Tuning a minibinder against a DUF2695 domain-containing protein

The starting design is a helical minibinder of 85 residues that lays its first helix across the target, a DUF2695 domain-containing protein from Pseudomonadota.

Target sequence: MKTALGSRVAFMKTEDRNRKNAWKAQQRQEAQSAFPLSNVLLESLFQSVETRVENEGCDHTYRFTSGWLSDHQLASTPVLDWLAEHGGFCDCEVVANARDHWEQNK

Starting design: MDELDALFELEDAIEAVKRNIKRFEKRGYIDEDYLIRRLNELKEKYREFVSQFPDKEAKRIAIKLLYEAFRELGLLEEFYKLFIQ

Folding the sequences together gives this model.
């Protein structure tokens, strides 16, 4: 009888779509539970920052993200920590990496 | 975490980097420091994987996933620097 490791590796190379889909569904639920704002607010944040980056460029800081948070009277630390956790260390990374994480899990 | 779940995690991280690079290319701008950080994150995920699953077959599968992704992105020089040399 083949070892469980060999069989599991073969399944990863074969088309075991159901197991991968279940794994992704669980990851999505866990990610959603960690979102620091509602989906409506996160969409507004990402859209606002993207527009500013397109028009004015990124200076490799959080200037537009921080401005949006201040304008909405939201505490910066929990949102910025979450953005950094998902690869957003400046405004352009926020609209690329953190937004991608959100889009894949919303 | 079992090996298959860890491979799903590695594959998912690779696909995220691919999407991010395509997004930067579409915008006509790429932050090179950001790209380097994301590629180093893949190197660290690879190191974590082989630390937990040290057998030669698991390593070969993980390397193949990374090679195919870097080839698709046109980043084979970076692949060899990060994973082979």
């Amino acid at each position: 009888m083949k070892t469980a490791l060999g069989s599991r590796v073969a399944f990863m190379k074969t088309e075991d779509r159901n197991r991968k889909n279940a794994w992704k569904a669980q990851q999505r639920q866990e990610a959603q539970s960690a979102f620091p704002l509602s989906n409506v607010l996160l969409e507004s944040l990402f859209q606002s920052v993207e527009t500013r980056v397109e028009n004015e460029g990124c200076d490799h800081t959080y200037r537009f993200t921080s401005g949006w948070l201040s304008d909405h009277q939201l505490a910066s630390t929990p949102v910025l920590d979450w953005l950094a956790e998902h690869g957003g260390f400046c405004d352009c990374e926020v609209v690329a990496n953190a937004r991608d994480h959100w889009e894949q899990n919303k | 975490m079992d090996e298959l779940d860890a491979l799903f995690e590695l594959e998912d991280a690779i696909e995220a980097v691919k999407r991010n690079i395509k997004r930067f290319e579409k915008r006509g701008y790429i932050d090179e420091d950001y790209l380097i950080r994301r590629l180093n994150e893949l190197k660290e995920k690879y190191r974590e994987f082989v630390s937990q699953f040290p057998d030669k077959e698991a390593k070969r599968i993980a390397i193949k996933l990374l090679y195919e992704a870097f080839r698709e992105l046109g980043l084979l020089e970076e692949f060899y620097k990060l994973f082979i040399q």

The early turns of binder helix 1 meet target R19, K20 and W23, while its later turns and helix 2 face the target's stretch from E93 to Q104. All structures and changes in binding described here come from computation, not measurement. Substitutions are always in the binder, and each variant is compared with the baseline, the best design so far.

1. What does F24L+L65G do, given that binder F24 rests on target A96 and binder L65, in helix 3, has no stable target contact? Predicted binding is about unchanged, so the baseline stays. Leucine still covers target A96, suggesting that this contact needs no ring, although binder R23 loses its salt bridge to target E50.

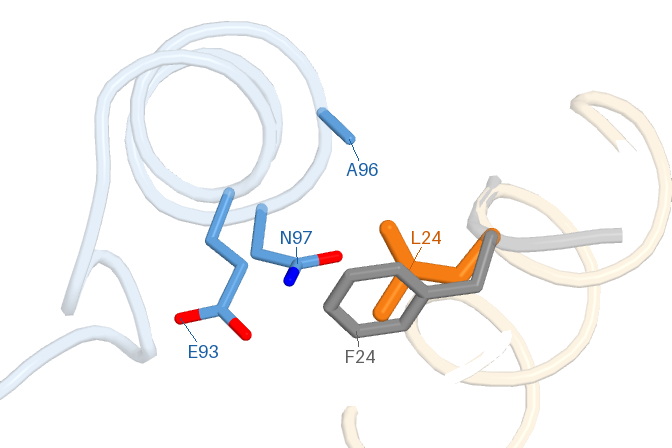
F24L near target E93, A96 and N97, with the old side chain overlaid in gray, the new one in orange and target residues in blue. The close-ups each come from a single predicted structure, whose polar contacts are dashed; a bond that most other predictions lack is treated as absent in the text.

2. Binder D12 lies against target W23, and binder D31 sits in a loop near the like-charged target E93. How does D12N+D31E fare? It comes out roughly level in the prediction and is not kept. Asparagine preserves the tryptophan contact, which apparently needs no charge, and the longer glutamate grazes target H60.

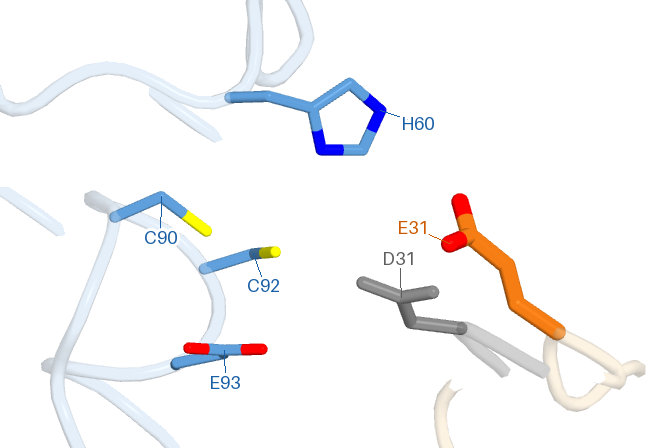
D31E beside target H60, C90, C92 and E93.

3. In helix 1, binder D2 pairs with target R19, while the binder's own R19 forms a salt bridge with target D100 and touches target Q104. What follows from D2S+R19E? The pair is expected to reduce affinity, and no reliable bound pose emerges. Either lost salt bridge could matter, and glutamate may also repel target D100.

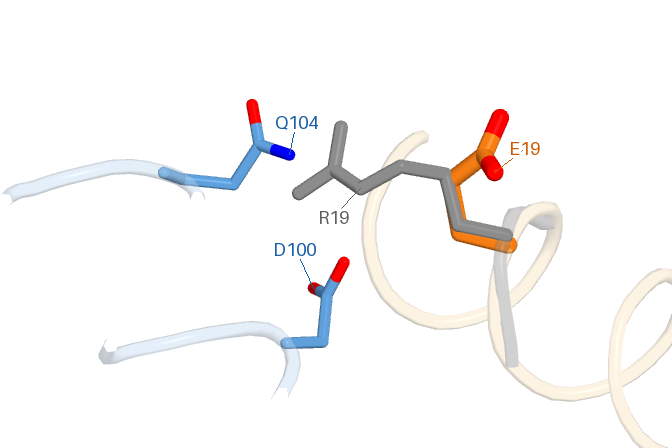
R19E overlaid on the baseline pose, with target D100 and Q104.

4. What about F8L+E9F in helix 1, where binder F8 nestles among target R19, K20 and W23 and binder E9 only brushes that tryptophan? This variant comes out behind in the prediction, with its placement uncertain. A ring at position 9 may be unable to replace one at position 8.

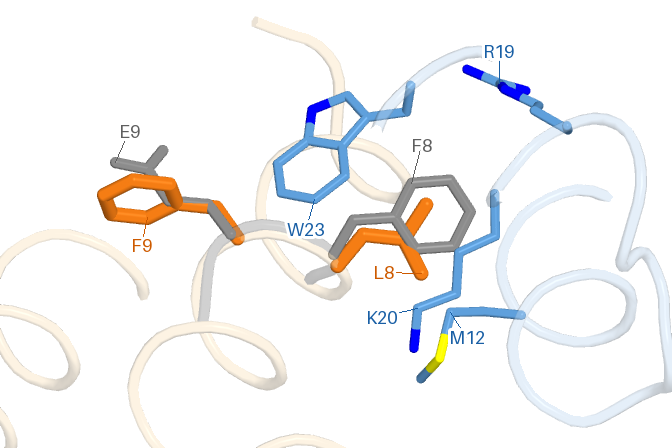
F8L+E9F overlaid on the baseline pose, with target M12, R19, K20 and W23.

5. F8R+R38M replaces the same ring along with binder R38, which skims target N97 from helix 2. Which way does it go? It is predicted to be harmful and yields no dependable pose. Arginine would face the positive target R19 and K20, a plausible cost, though the methionine may contribute.

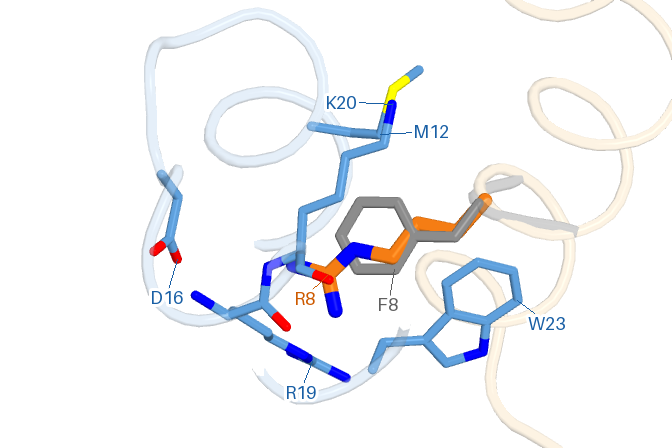
F8R overlaid on the baseline pose, with target M12, D16, R19, K20 and W23.

6. Binder N20 in helix 1 hydrogen-bonds to target N97, while binder Y67 in helix 3 makes no lasting target contact. What does N20Q+Y67E bring? It is expected to enhance affinity and becomes the baseline. Glutamine lies against target N97 and hydrogen-bonds to target D100; binder F24 gains contact with target C92, while binder R23 loses its bridge to target E50. Glutamine's extra reach may explain the gain, but Y67E could share the credit.

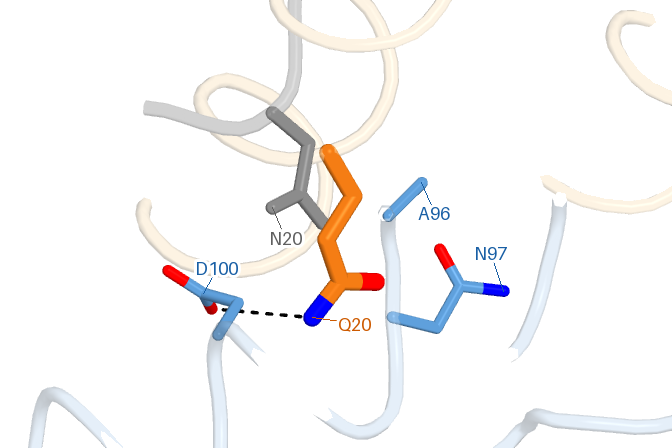
N20Q with target A96, N97 and D100.

7. How does R19L+E57R compare, when binder R19 pairs with target D100 and binder E57, in helix 3, just reaches target L5 and R8? It falls far behind in the prediction, without a trustworthy pose. Leucine cannot form the salt bridge, which seems a likelier cause than the change at a marginal contact.

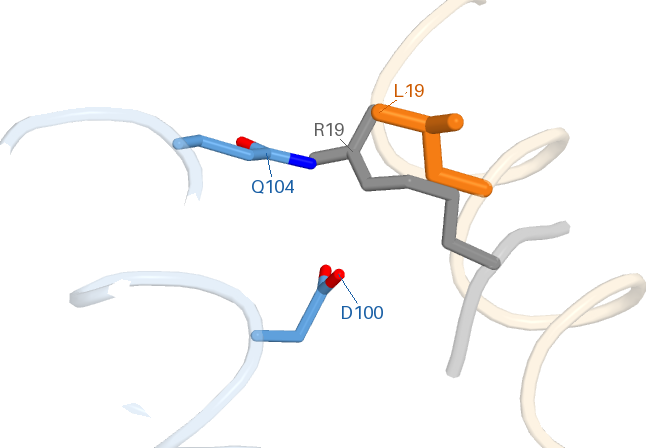
R19L with target D100 and Q104.

8. Binder R37 in helix 2 forms a salt bridge with target E93. What happens when R37F+E57A replaces it and the lightly engaged binder E57? Affinity is expected to drop, and the pose is unresolved. Phenylalanine would leave the target's acid without this partner, though the two substitutions cannot be judged separately.

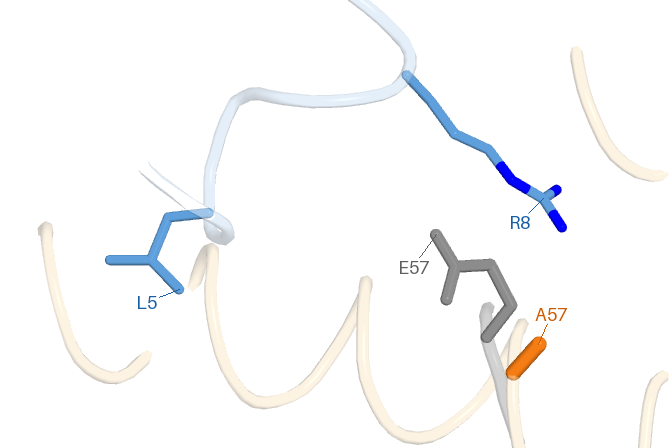
E57A with target L5 and R8.

9. What does F8E+R38L do in place of the ring against target R19, K20 and W23 and the arginine near target N97? It is predicted to be very harmful, and the binder cannot be placed reliably. Glutamate complements the nearby positive charges, but that probably cannot make up for a broad nonpolar face.

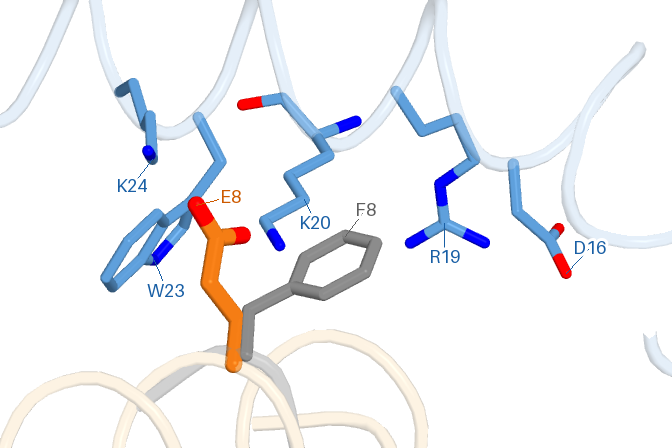
F8E overlaid on the baseline pose, with target D16, R19, K20, W23 and K24.

10. Late in helix 1, binder F24 touches target C92 and A96, and binder R27 forms a salt bridge with target E50. Where does F24M+R27L land? Far ahead in the prediction, making it the new baseline. Methionine contacts target C92, E93 and A96, and leucine covers target C92 and V95. Binder Y29 now meets target C58 and C92, hydrogen-bonding to the former's backbone. Together, the substitutions seem to fit this largely nonpolar patch better and let the adjoining loop settle.

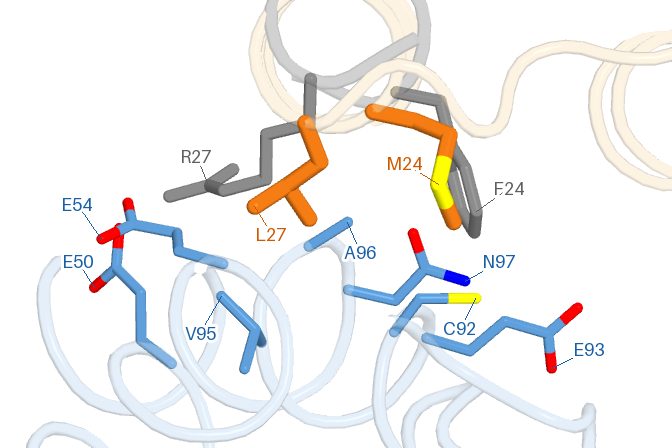
F24M+R27L with target E50, E54, C92, E93, V95, A96 and N97.

11. That loop's Y29 rests against target V53, G57, C58 and C92. Does Y29F, which removes its hydroxyl, change anything? It is predicted to be harmless but no improvement, so tyrosine stays. The ring keeps its neighbors without the backbone hydrogen bond. Elsewhere, binder Q20, R38 and I61 gain interactions with target D100, N97 and L5, respectively, while binder L27 leaves target C92; these shifts may cancel.

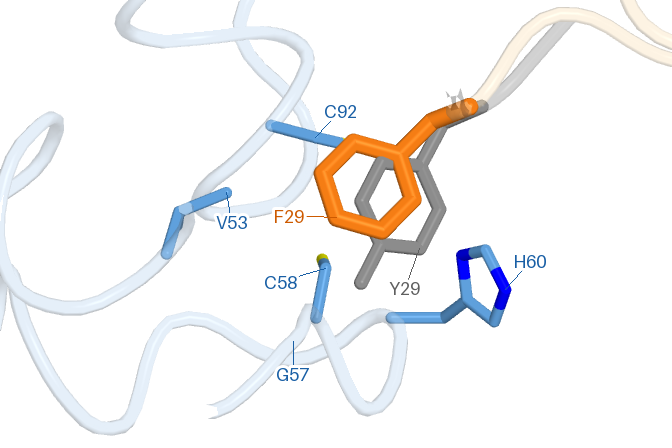
Y29F with target V53, G57, C58, H60 and C92.

12. And Y29H, which offers the same patch a smaller, more polar ring? Expected affinity hardly moves, and the baseline holds. Histidine touches target G57, C58 and C92 but gives up target V53 and the backbone bond, suggesting that neither is essential.

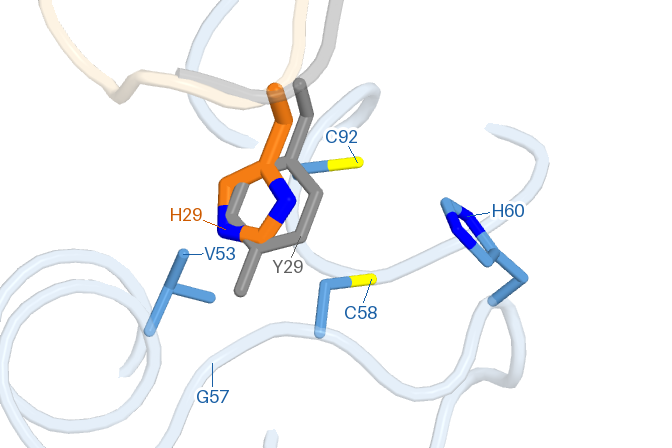
Y29H with target V53, G57, C58, H60 and C92.

13. What if Y29E trades the ring on that patch for an acid? This is predicted to be helpful and is carried forward. Glutamate keeps the backbone bond to target C58 and contacts target C58 and C92. Binder Q20 adds contact with target A96, and binder Q20 and R38 hydrogen-bond to target D100 and N97, respectively. A carboxylate may be a better partner for the backbone, but the contacts leave the gain partly unexplained, since Y29F also produces those last two bonds.

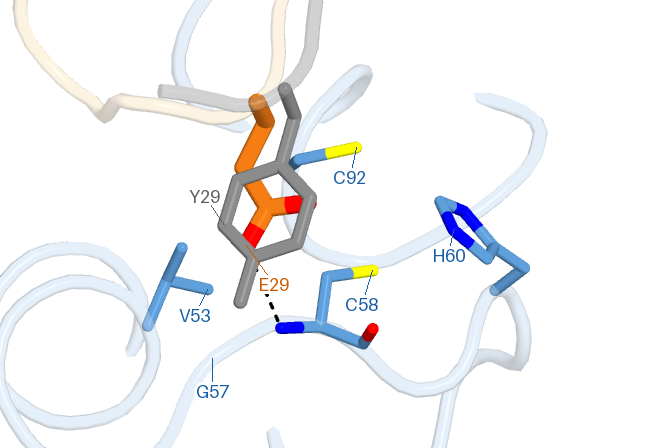
Y29E with target V53, G57, C58, H60 and C92.

14. Binder Y34 in helix 2 leans on target E93 and hydrogen-bonds to target N97. What comes of R19H+Y34P, which also replaces the arginine paired with target D100? It is expected to reduce affinity sharply, leaving no convincing pose. Histidine is shorter than arginine and mostly neutral, while proline lacks the hydroxyl and tends to disrupt helices, so either could be responsible.

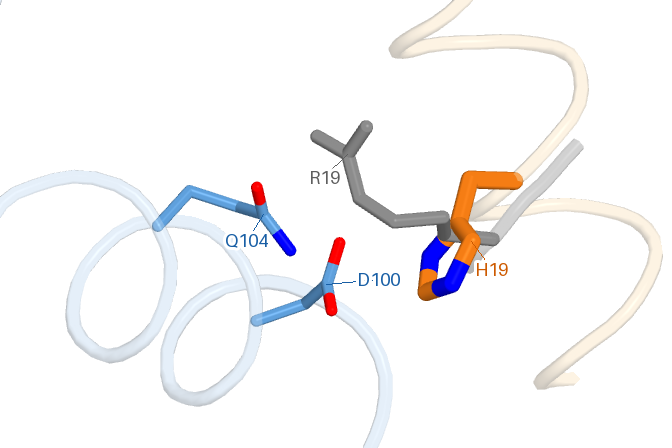
R19H with target D100 and Q104.

15. How does R38Q+L39F perform, now that binder R38 hydrogen-bonds to target N97 and its neighbor L39 has no persistent target contact? The prediction is about even, and neither substitution is kept. Glutamine makes the same bond, so charge seems unnecessary there. Binder Q20 and R23 lose their bonds to target D100 and V95, respectively, as that arginine shifts from target R99 toward D100.

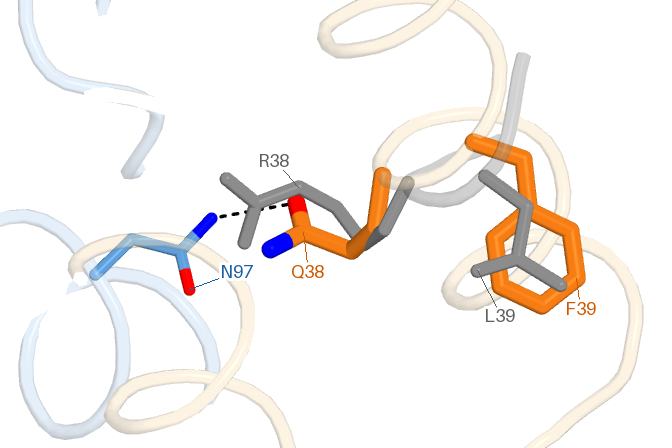
R38Q+L39F with target N97.

16. F8V+R60Y changes the ring against target R19, K20 and W23, plus a helix 3 arginine with no regular target partner. What is the effect? The variant comes out far behind in the prediction. Valine touches target K20, W23 and K24 but misses target R19, as binder L4 now does. Binder E11 loses its salt bridge to target K20, and binder D12 leaves target W23 to pair with target K24. Valine is probably too small to hold this end of the helix in position.

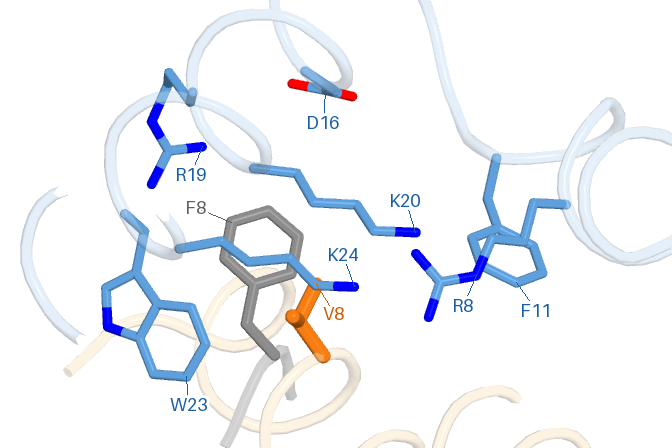
F8V with target R8, F11, D16, R19, K20, W23 and K24.

17. What does F8L+R19Q do, keeping a nonpolar residue by target W23 and a polar one by target D100? A large loss of affinity is predicted, with no well-defined pose. Leucine lacks the ring and glutamine the charge, and both losses plausibly count.

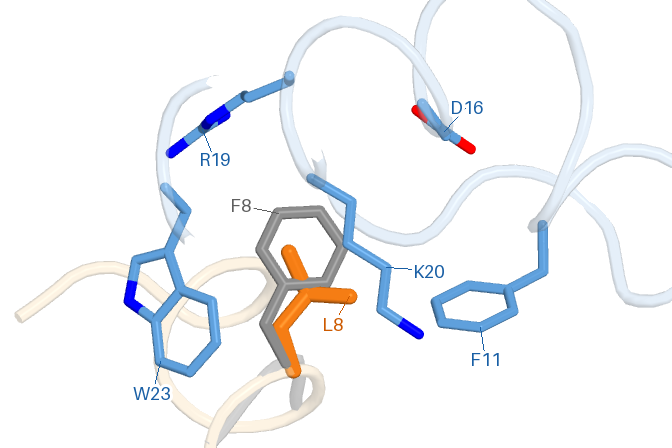
F8L overlaid on the baseline pose, with target F11, D16, R19, K20 and W23.

The best design is variant 13, carrying N20Q+F24M+R27L+Y29E+Y67E. It comes out far ahead of the start in the prediction, with a confidently modelled interface.

Final design: MDELDALFELEDAIEAVKRQIKRMEKLGEIDEDYLIRRLNELKEKYREFVSQFPDKEAKRIAIKLLEEAFRELGLLEEFYKLFIQ

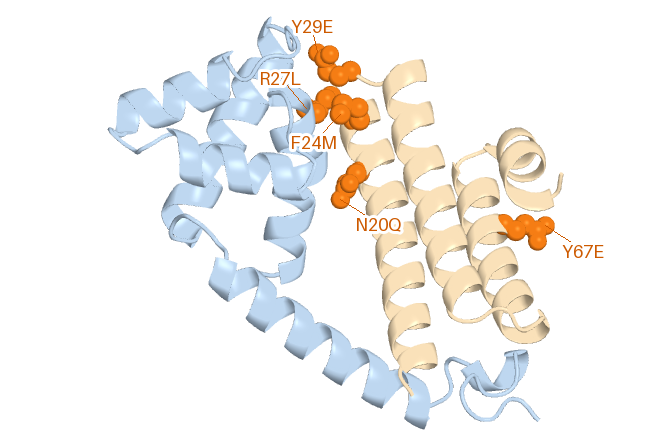
The final complex, with the target pale blue, the binder pale orange and side chains that differ from the start as orange spheres.

The predictions favor a binder that spans two sites. At the first, they favor phenylalanine at binder position 8 against target R19, K20 and W23, flanked by acids at binder positions 5 and 11. At the second, they favor arginines at binder positions 19 and 37, facing target D100 and E93. Every variant replacing binder F8, R19 or R37 falls behind, though always with a second substitution present. Such replacements are best avoided, as is proline in place of binder Y34.

The predicted gains gather at the second site: glutamine at binder position 20 reaching target D100, methionine and leucine together at 24 and 27 over target C92, V95 and A96, and glutamate at 29 meeting the backbone of target C58. Only that glutamate is shown to help as a single substitution. Binder positions 12, 31 and 38 appear to accept other polar residues with little predicted effect.